Researcher: The target is a bacterial DUF4143 domain-containing protein, possibly just one domain of it: MIGKSWEAMVVETLLRGFHSLGVALEYYHYRTSGGAEVDLVLEGKFGLVPIEIKYGQQVSLKDLRGIRDFIKERDCRLGFVISNDEHVRRYDEKLIGIPCGCL

The starting minibinder is: QDEEEFFRRFFRFENENENEDEDEEIARLLYVIYRASRRIRKGKNREAARREFMRALISLLIALLA

Predicted starting complex, target first:
């Protein structure tokens, strides 16, 4: 319940920022029949940028499986994890965690 | 400055080809994101630091144009 509203607020904040700078993009929620899921995928001339949005300070390896698979399968250049963590972190070669409090 | 170089090296991973200028721009923007996040966490000038963070994040997406 809280997680859905919070996730929507994070998405809205991001999209408002992009709109203010005139960045043309599309966005969607990604889910396969096999259960792989990525909360938000940004698509534009910059390619595909997957974003995992996790309410909580701890992000488990299980939380990251879908986004890591997406990055590998689509050869994405970067992906992000937005959470209640207090620090910017690197979870993987192409996966950067950022605090929601920075938005 | 050592932190900025760390991020630059960290993101020069597998791109051995002709996109070195893009990788440096991406690394530079990730450093700005990192630095702004520290300012926000410390609480000093938080509104300005948040704007810097968001601008850098958006600039990073623009830099991914290839």

Modeller: All structures and binding effects here are computed, and only experiments could confirm them.

Researcher: What does R41L+R50E do to the starting binder?

Modeller: It is predicted to destabilize the complex severely. Binder R41 lay against target E86 and H87, and R50 hydrogen-bonded to the backbone of target G101. Neither replacement can donate a side-chain hydrogen bond, which may explain why no reliable pose emerges. The starting design remains the template, the best so far.

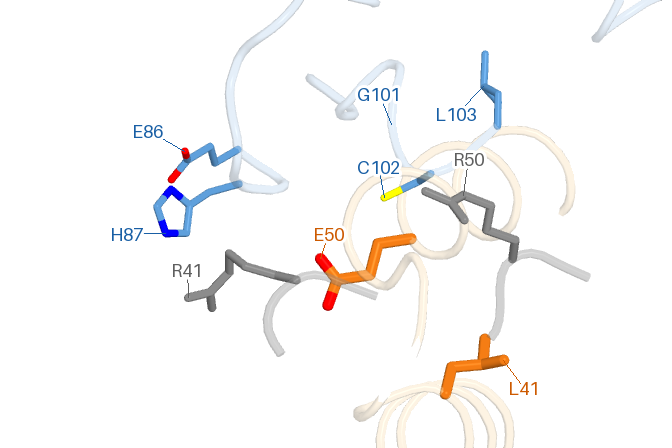
R41L+R50E laid onto the earlier pose near target E86, H87 and G101, with old side chains gray, new ones orange and target residues blue. Here and below, any dashes link polar atoms that lie close in one sampled model; the description keeps to bonds found in a majority of the models.

Researcher: And S37K+L64N?

Modeller: Predicted stability hardly changes, so the template stays. Binder K37 gains a salt bridge to target E86, while N64 gives up leucine's contacts with target F46 and R77. The pose shifts, and gain and loss may cancel.

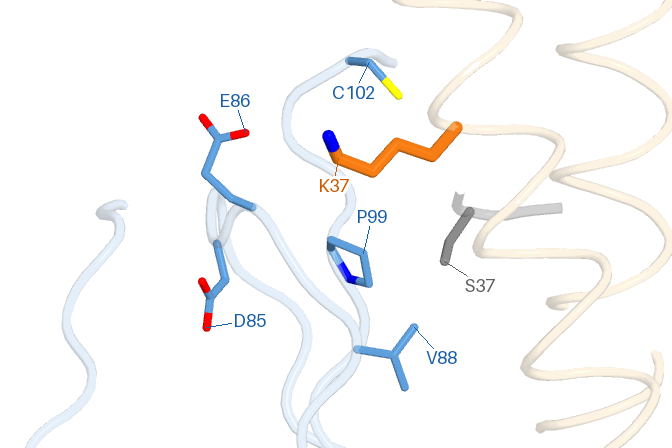
S37K near target E86 and P99.

Researcher: What about Y34E+F53Y?

Modeller: This pair is predicted to stabilize the complex greatly and becomes the template. In helix 2, Y34 only grazed target V88; E34 hydrogen-bonds to its backbone and rests against target H87. In helix 3, F53 lay on target I98, C102 and L103; in a shifted pose, Y53 covers target P99 to G101 and hydrogen-bonds to the P99 and G101 backbones. Both plausibly satisfy exposed backbone groups, though their contributions cannot be separated.

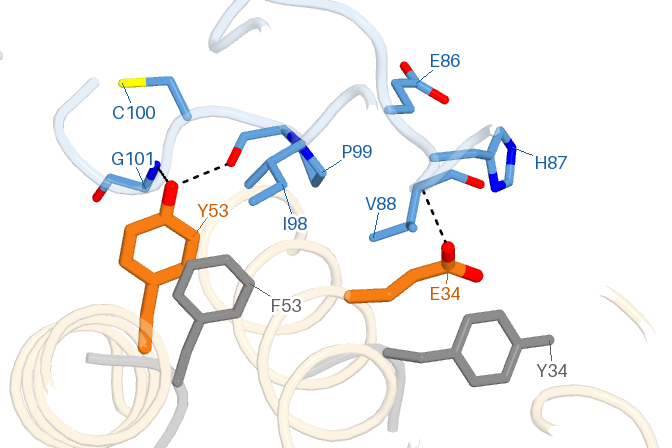
Y34E+F53Y with target H87, V88, P99 and G101.

Researcher: How does E14K+N15D compare?

Modeller: It leaves predicted stability about level and is not kept. Binder E14 loses its salt bridge to target R90, and position 15 has no lasting contact either way. That loop salt bridge appears dispensable.

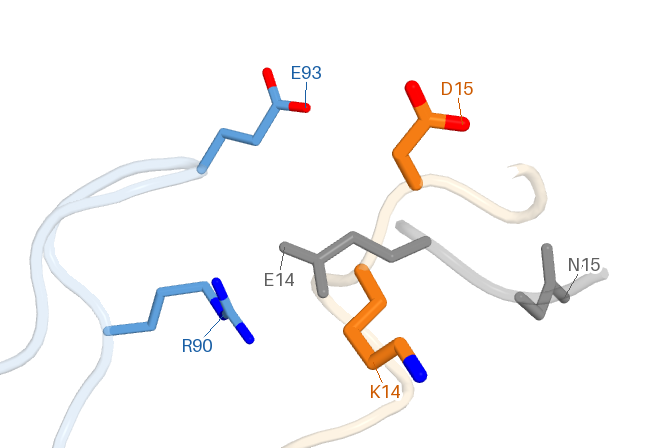
E14K+N15D near target R90 and E93.

Researcher: What happens with S37K+A63W?

Modeller: The prediction is a sharply destabilized complex with no dependable pose, so we drop it. Binder S37 sat against target P99, and A63 brushed target R77. Lysine was tolerated earlier, so either the bulky tryptophan interferes or the template's new pose leaves less room at 37.

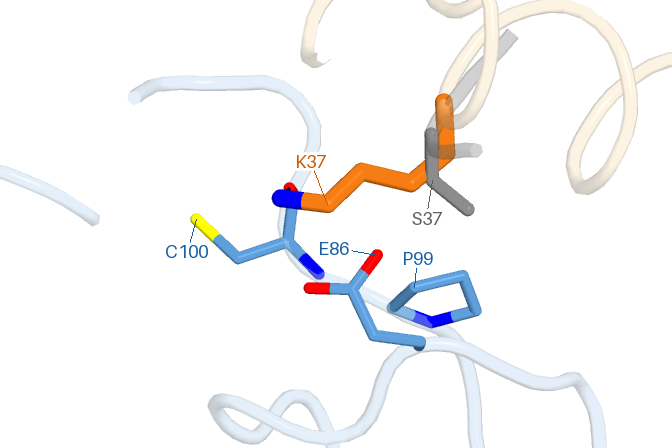
S37K near target E86, P99 and C100.

Researcher: And F10Y+L30G?

Modeller: These are predicted to destabilize the complex and are set aside. Binder F10 lay along target V88 to R90, with a hydrogen bond to the R90 backbone; Y10 retains only V88. Binder L30 covered target V88 and I96, which glycine has no side chain to do. The pose moves, and lost nonpolar packing is a likely cost.

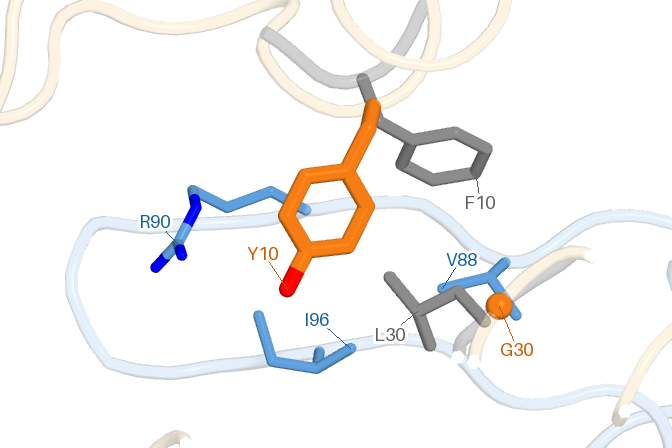
F10Y+L30G near target V88, R90 and I96, with the old binder laid onto the new pose.

Researcher: What does L30Y+E34W give?

Modeller: Strong predicted destabilization, without a credible pose, so the template holds. Large rings replace binder L30, on target V88 and I96, and E34, which hydrogen-bonded to the V88 backbone. Crowding or the loss of that bond could be responsible.

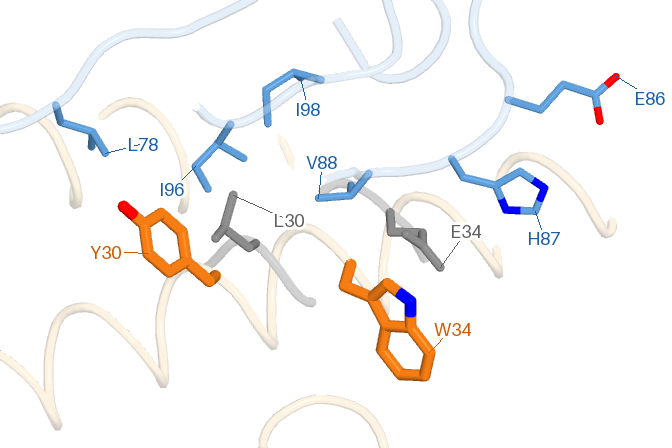
L30Y+E34W near target H87, V88 and I96.

Researcher: How about F10R+I58L+A66Q?

Modeller: Together they are predicted to stabilize the complex, making a new template. Binder L58 keeps isoleucine's contacts with target G17 and F18 and adds L21, perhaps because leucine's shape suits that helix face. R10 only skims target V88 and R90, while binder F7 and F11 now reach V88. Q66, at the binder's end, brushes target V23 and F46, much as alanine brushed F46. No single mutation can take the credit.

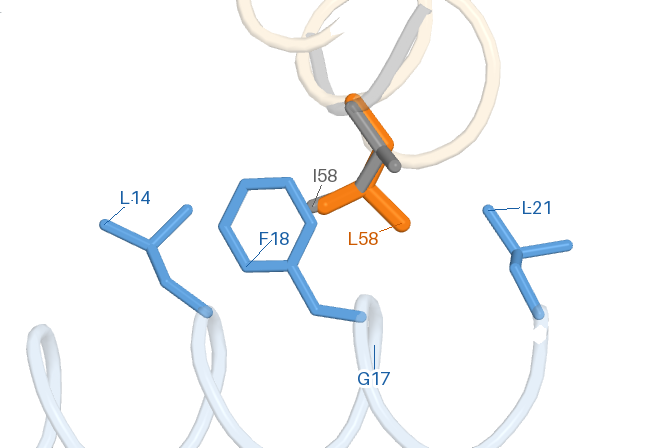
I58L with target G17, F18 and L21.

Researcher: What follows from E34V+L60K+I62V?

Modeller: The complex is predicted to be heavily destabilized, with no trustworthy pose, and we discard them. Valine cannot reproduce binder E34's hydrogen bonds to target H87 and V88. L60K puts a charge where leucine met target F80, and I62V shortens a side chain touching target F18 and V23. Any of these could hurt.

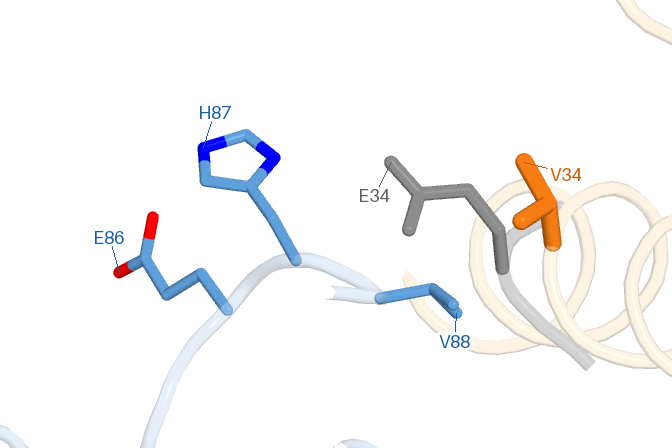
E34V near target H87 and V88.

Researcher: And R41S+L58I?

Modeller: That is predicted to destabilize the complex, so R41 and L58 stay. Binder R41 hydrogen-bonded to the backbone of target E86, whereas serine makes no lasting contact, probably being too short. I58 still touches target F18 and L21 but trades G17 for V23, and may share the blame.

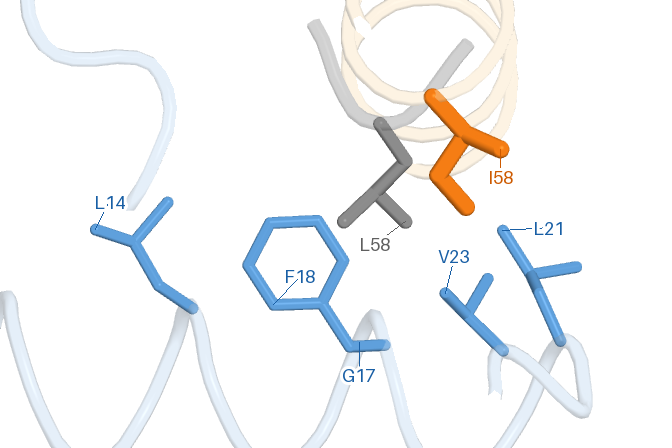
L58I with target G17, F18, L21 and V23.

Researcher: What does S37P+L65I do?

Modeller: A large destabilization is predicted, and neither is kept. Binder L65 nestled against target L42 to G44 and V49, forming backbone hydrogen bonds with K45 and F46. Isoleucine merely touches K45 and F46, so branching near the backbone may fit poorly. Binder P37 still meets target P99, as serine did, but proline could distort helix 2.

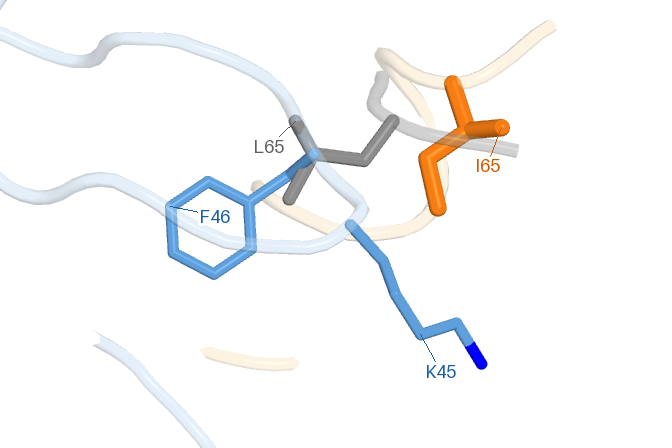
L65I near target K45 and F46, with the old binder laid onto the new pose.

Researcher: How does R10D+L30Y+Y53V fare?

Modeller: It is predicted to destabilize the complex, leaving the template in place. Binder V53 touches only target C102, forfeiting tyrosine's hydrogen bonds to P99 and G101, a plausible cost. D10 loses arginine's faint contacts. As the pose shifts, Y30 leaves target I96 and I98 and hydrogen-bonds to the R90 backbone, apparently without compensating.

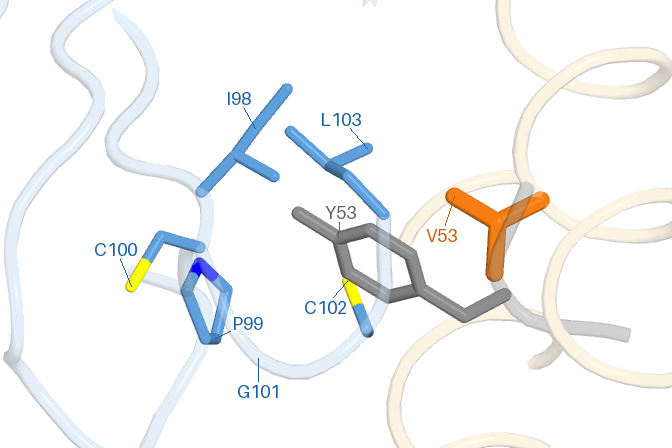
Y53V with target P99, G101 and C102.

Researcher: And N17G+V32T?

Modeller: The complex is predicted to be about as stable as before, and the template stands. Neither binder position engages the target consistently, before or after, which fits that result.

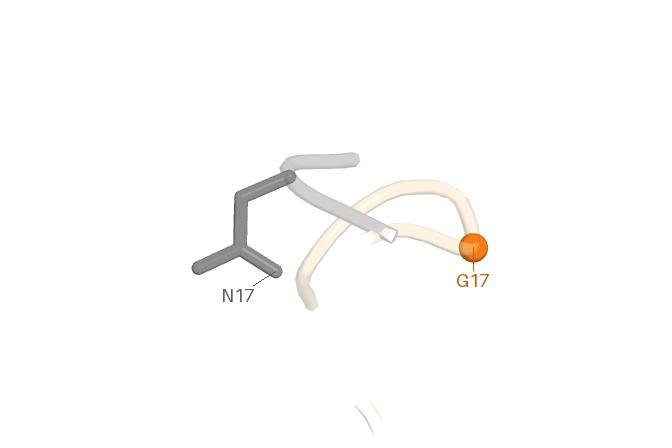
N17G with the old binder laid onto the new pose and no target residue close enough to draw.

Researcher: What about F11I+E22L?

Modeller: They are predicted to stabilize the complex, and the template takes both. Binder loop residue 22 exchanges a salt bridge to target R77 for packing against L78, R90 and I96. I11 gives up phenylalanine's packing on target V88 to R90 and I96, and makes a backbone hydrogen bond to R90. Leucine may take over that nonpolar surface as the ring vacates it, though neither mutation appears alone.

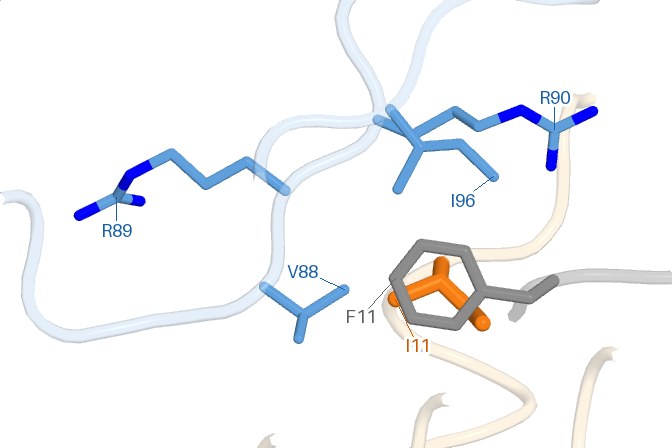
F11I with target V88, R89, R90 and I96.

Researcher: What comes of L30Y+L58P?

Modeller: We keep the template, as these are predicted to destabilize the complex. Binder residue 30 moves from target I96 and I98 to V88 in a shifted pose. P58 loses target L21 and picks up T13 and L14, but proline probably strains helix 3. Every variant carrying Y30 has fared worse, always alongside other mutations.

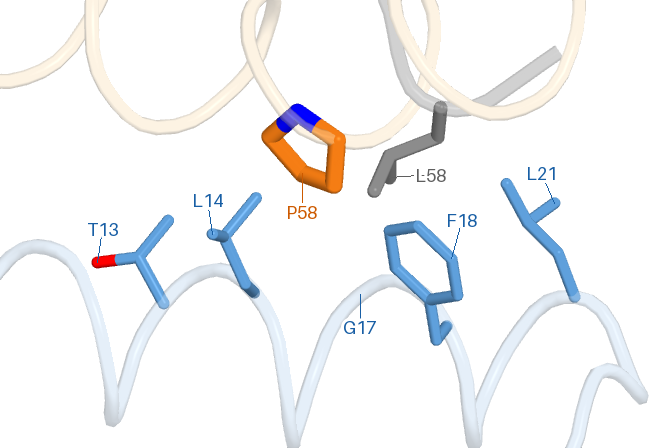
L58P with target T13, L14, G17, F18 and L21.

Researcher: And R9E+N15D+E20P?

Modeller: Destabilization is predicted, so they are dropped. None of these binder positions holds a stable target contact before or after, so direct contacts do not explain it. Proline might reshape the loop, since nearby binder L22 loses target L78.

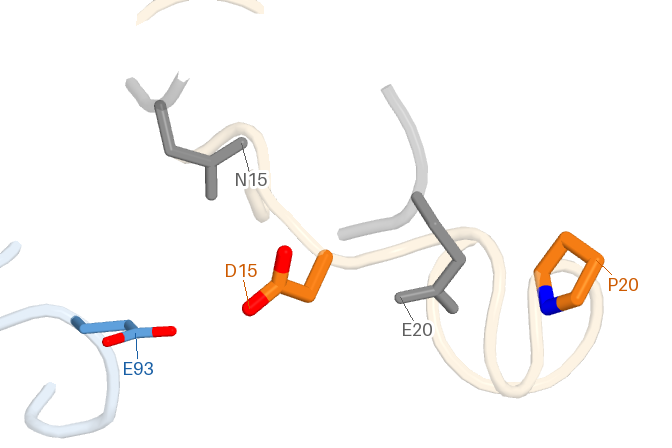
N15D+E20P near target E93, with the old binder laid onto the new pose.

Researcher: How about Q1N+E14K+N17G?

Modeller: Predicted stability is essentially unchanged, as is the template. These binder positions have no persistent target contact in either form. Binder F13 loses target R90, D92 and E93, suggesting those contacts matter little.

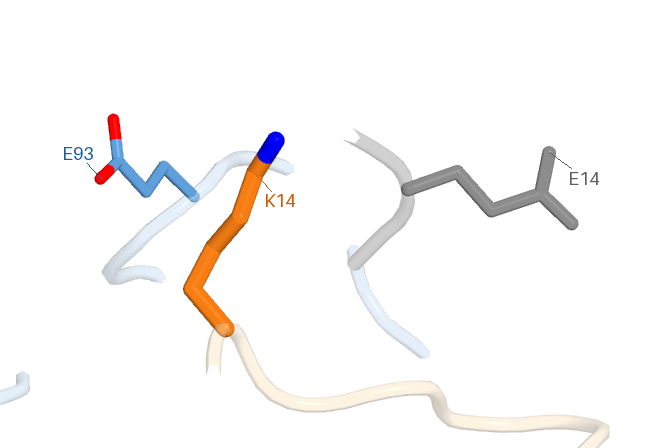
E14K near target E93, with the old binder laid onto the new pose.

Researcher: What does R41K+A63E+L64W give?

Modeller: It is predicted to destabilize the complex and is not adopted. Binder L64 fitted among target V49, R77, L78 and F80; tryptophan only grazes R77, perhaps being too large. Position 63 loses its backbone hydrogen bond to target R77, K41 lacks arginine's bond to the target E86 backbone, and the pose shifts.

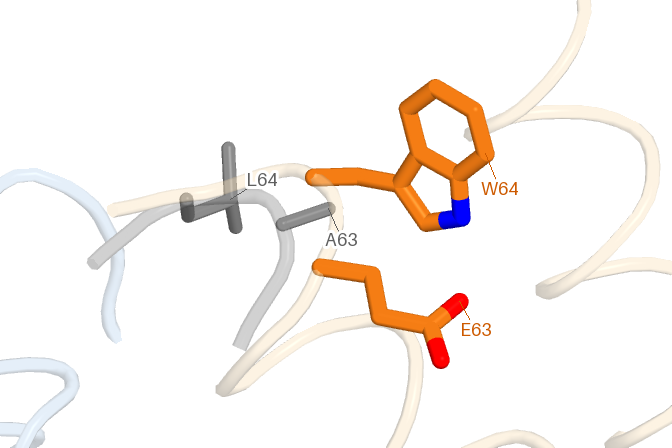
A63E+L64W with the old binder laid onto the new pose and no target residue close enough to draw.

Researcher: And L30I+R41K?

Modeller: This pair is predicted to destabilize the complex, so the template stays. Binder I30 keeps target I96 but swaps I98 for V88. K41 forms a salt bridge with target E86 in place of arginine's backbone hydrogen bond. Positive charge alone may therefore be insufficient at 41, though isoleucine could also contribute.

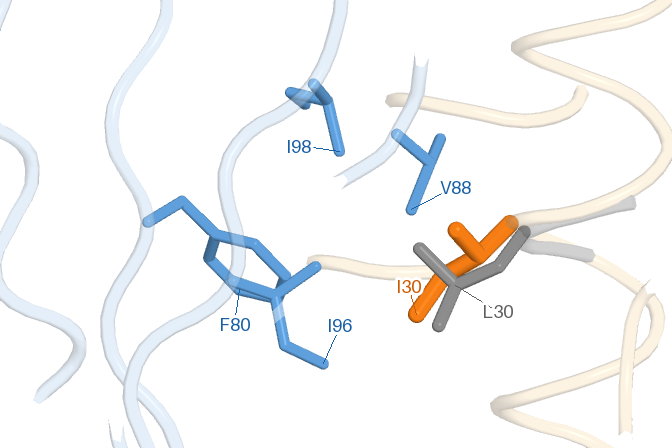
L30I with target V88, I96 and I98.

Researcher: Which design is best overall?

Modeller: The one carrying Y34E+F53Y, F10R+I58L+A66Q and F11I+E22L. It is predicted to form a far more stable complex than the start, with a confidently modelled interface: QDEEEFFRRRIRFENENENEDLDEEIARLLYVIERASRRIRKGKNREAARREYMRALLSLLIALLQ

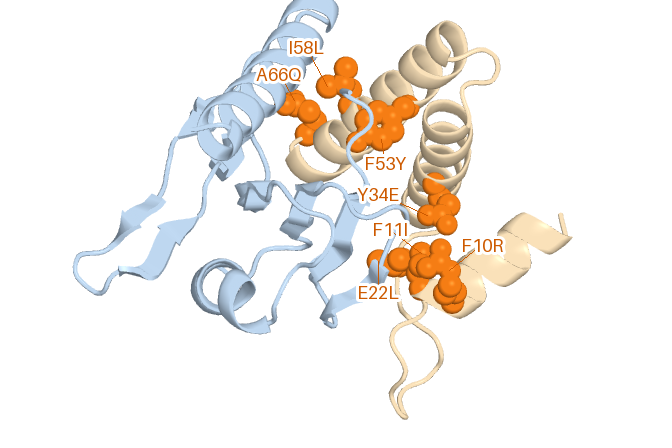
The final complex, with the target pale blue, the binder pale orange and side chains that differ from the start as orange spheres.

Researcher: What does this target want from a binder?

Modeller: The predictions favor polar side chains that reach its exposed backbone: binder E34 to target V88, R41 to E86, Y53 to P99 and G101, and R50 to G101 through L103. The largest predicted gain comes with E34 and Y53 together.

They also favor medium-sized nonpolar side chains, mostly leucine. Binder L22 and L30 cover the patch formed by target L78, I96 and I98. Along helix 3, L58, L61 and I62 meet target F18, L60 and L64 meet F80, and L65 sits beside the target's K45 and F46 loop. Binder positions 1, 14, 17 and 32 appear tolerant.

Because the mutations come in groups, individual roles remain inferences. Still, the predictions argue against prolines in the binder's helices, bulky rings at 30, 34, 63 or 64, a charge at 60, isoleucine for leucine at 30, 58 or 65, and giving up the side-chain hydrogen bonds at 34, 41, 50 and 53.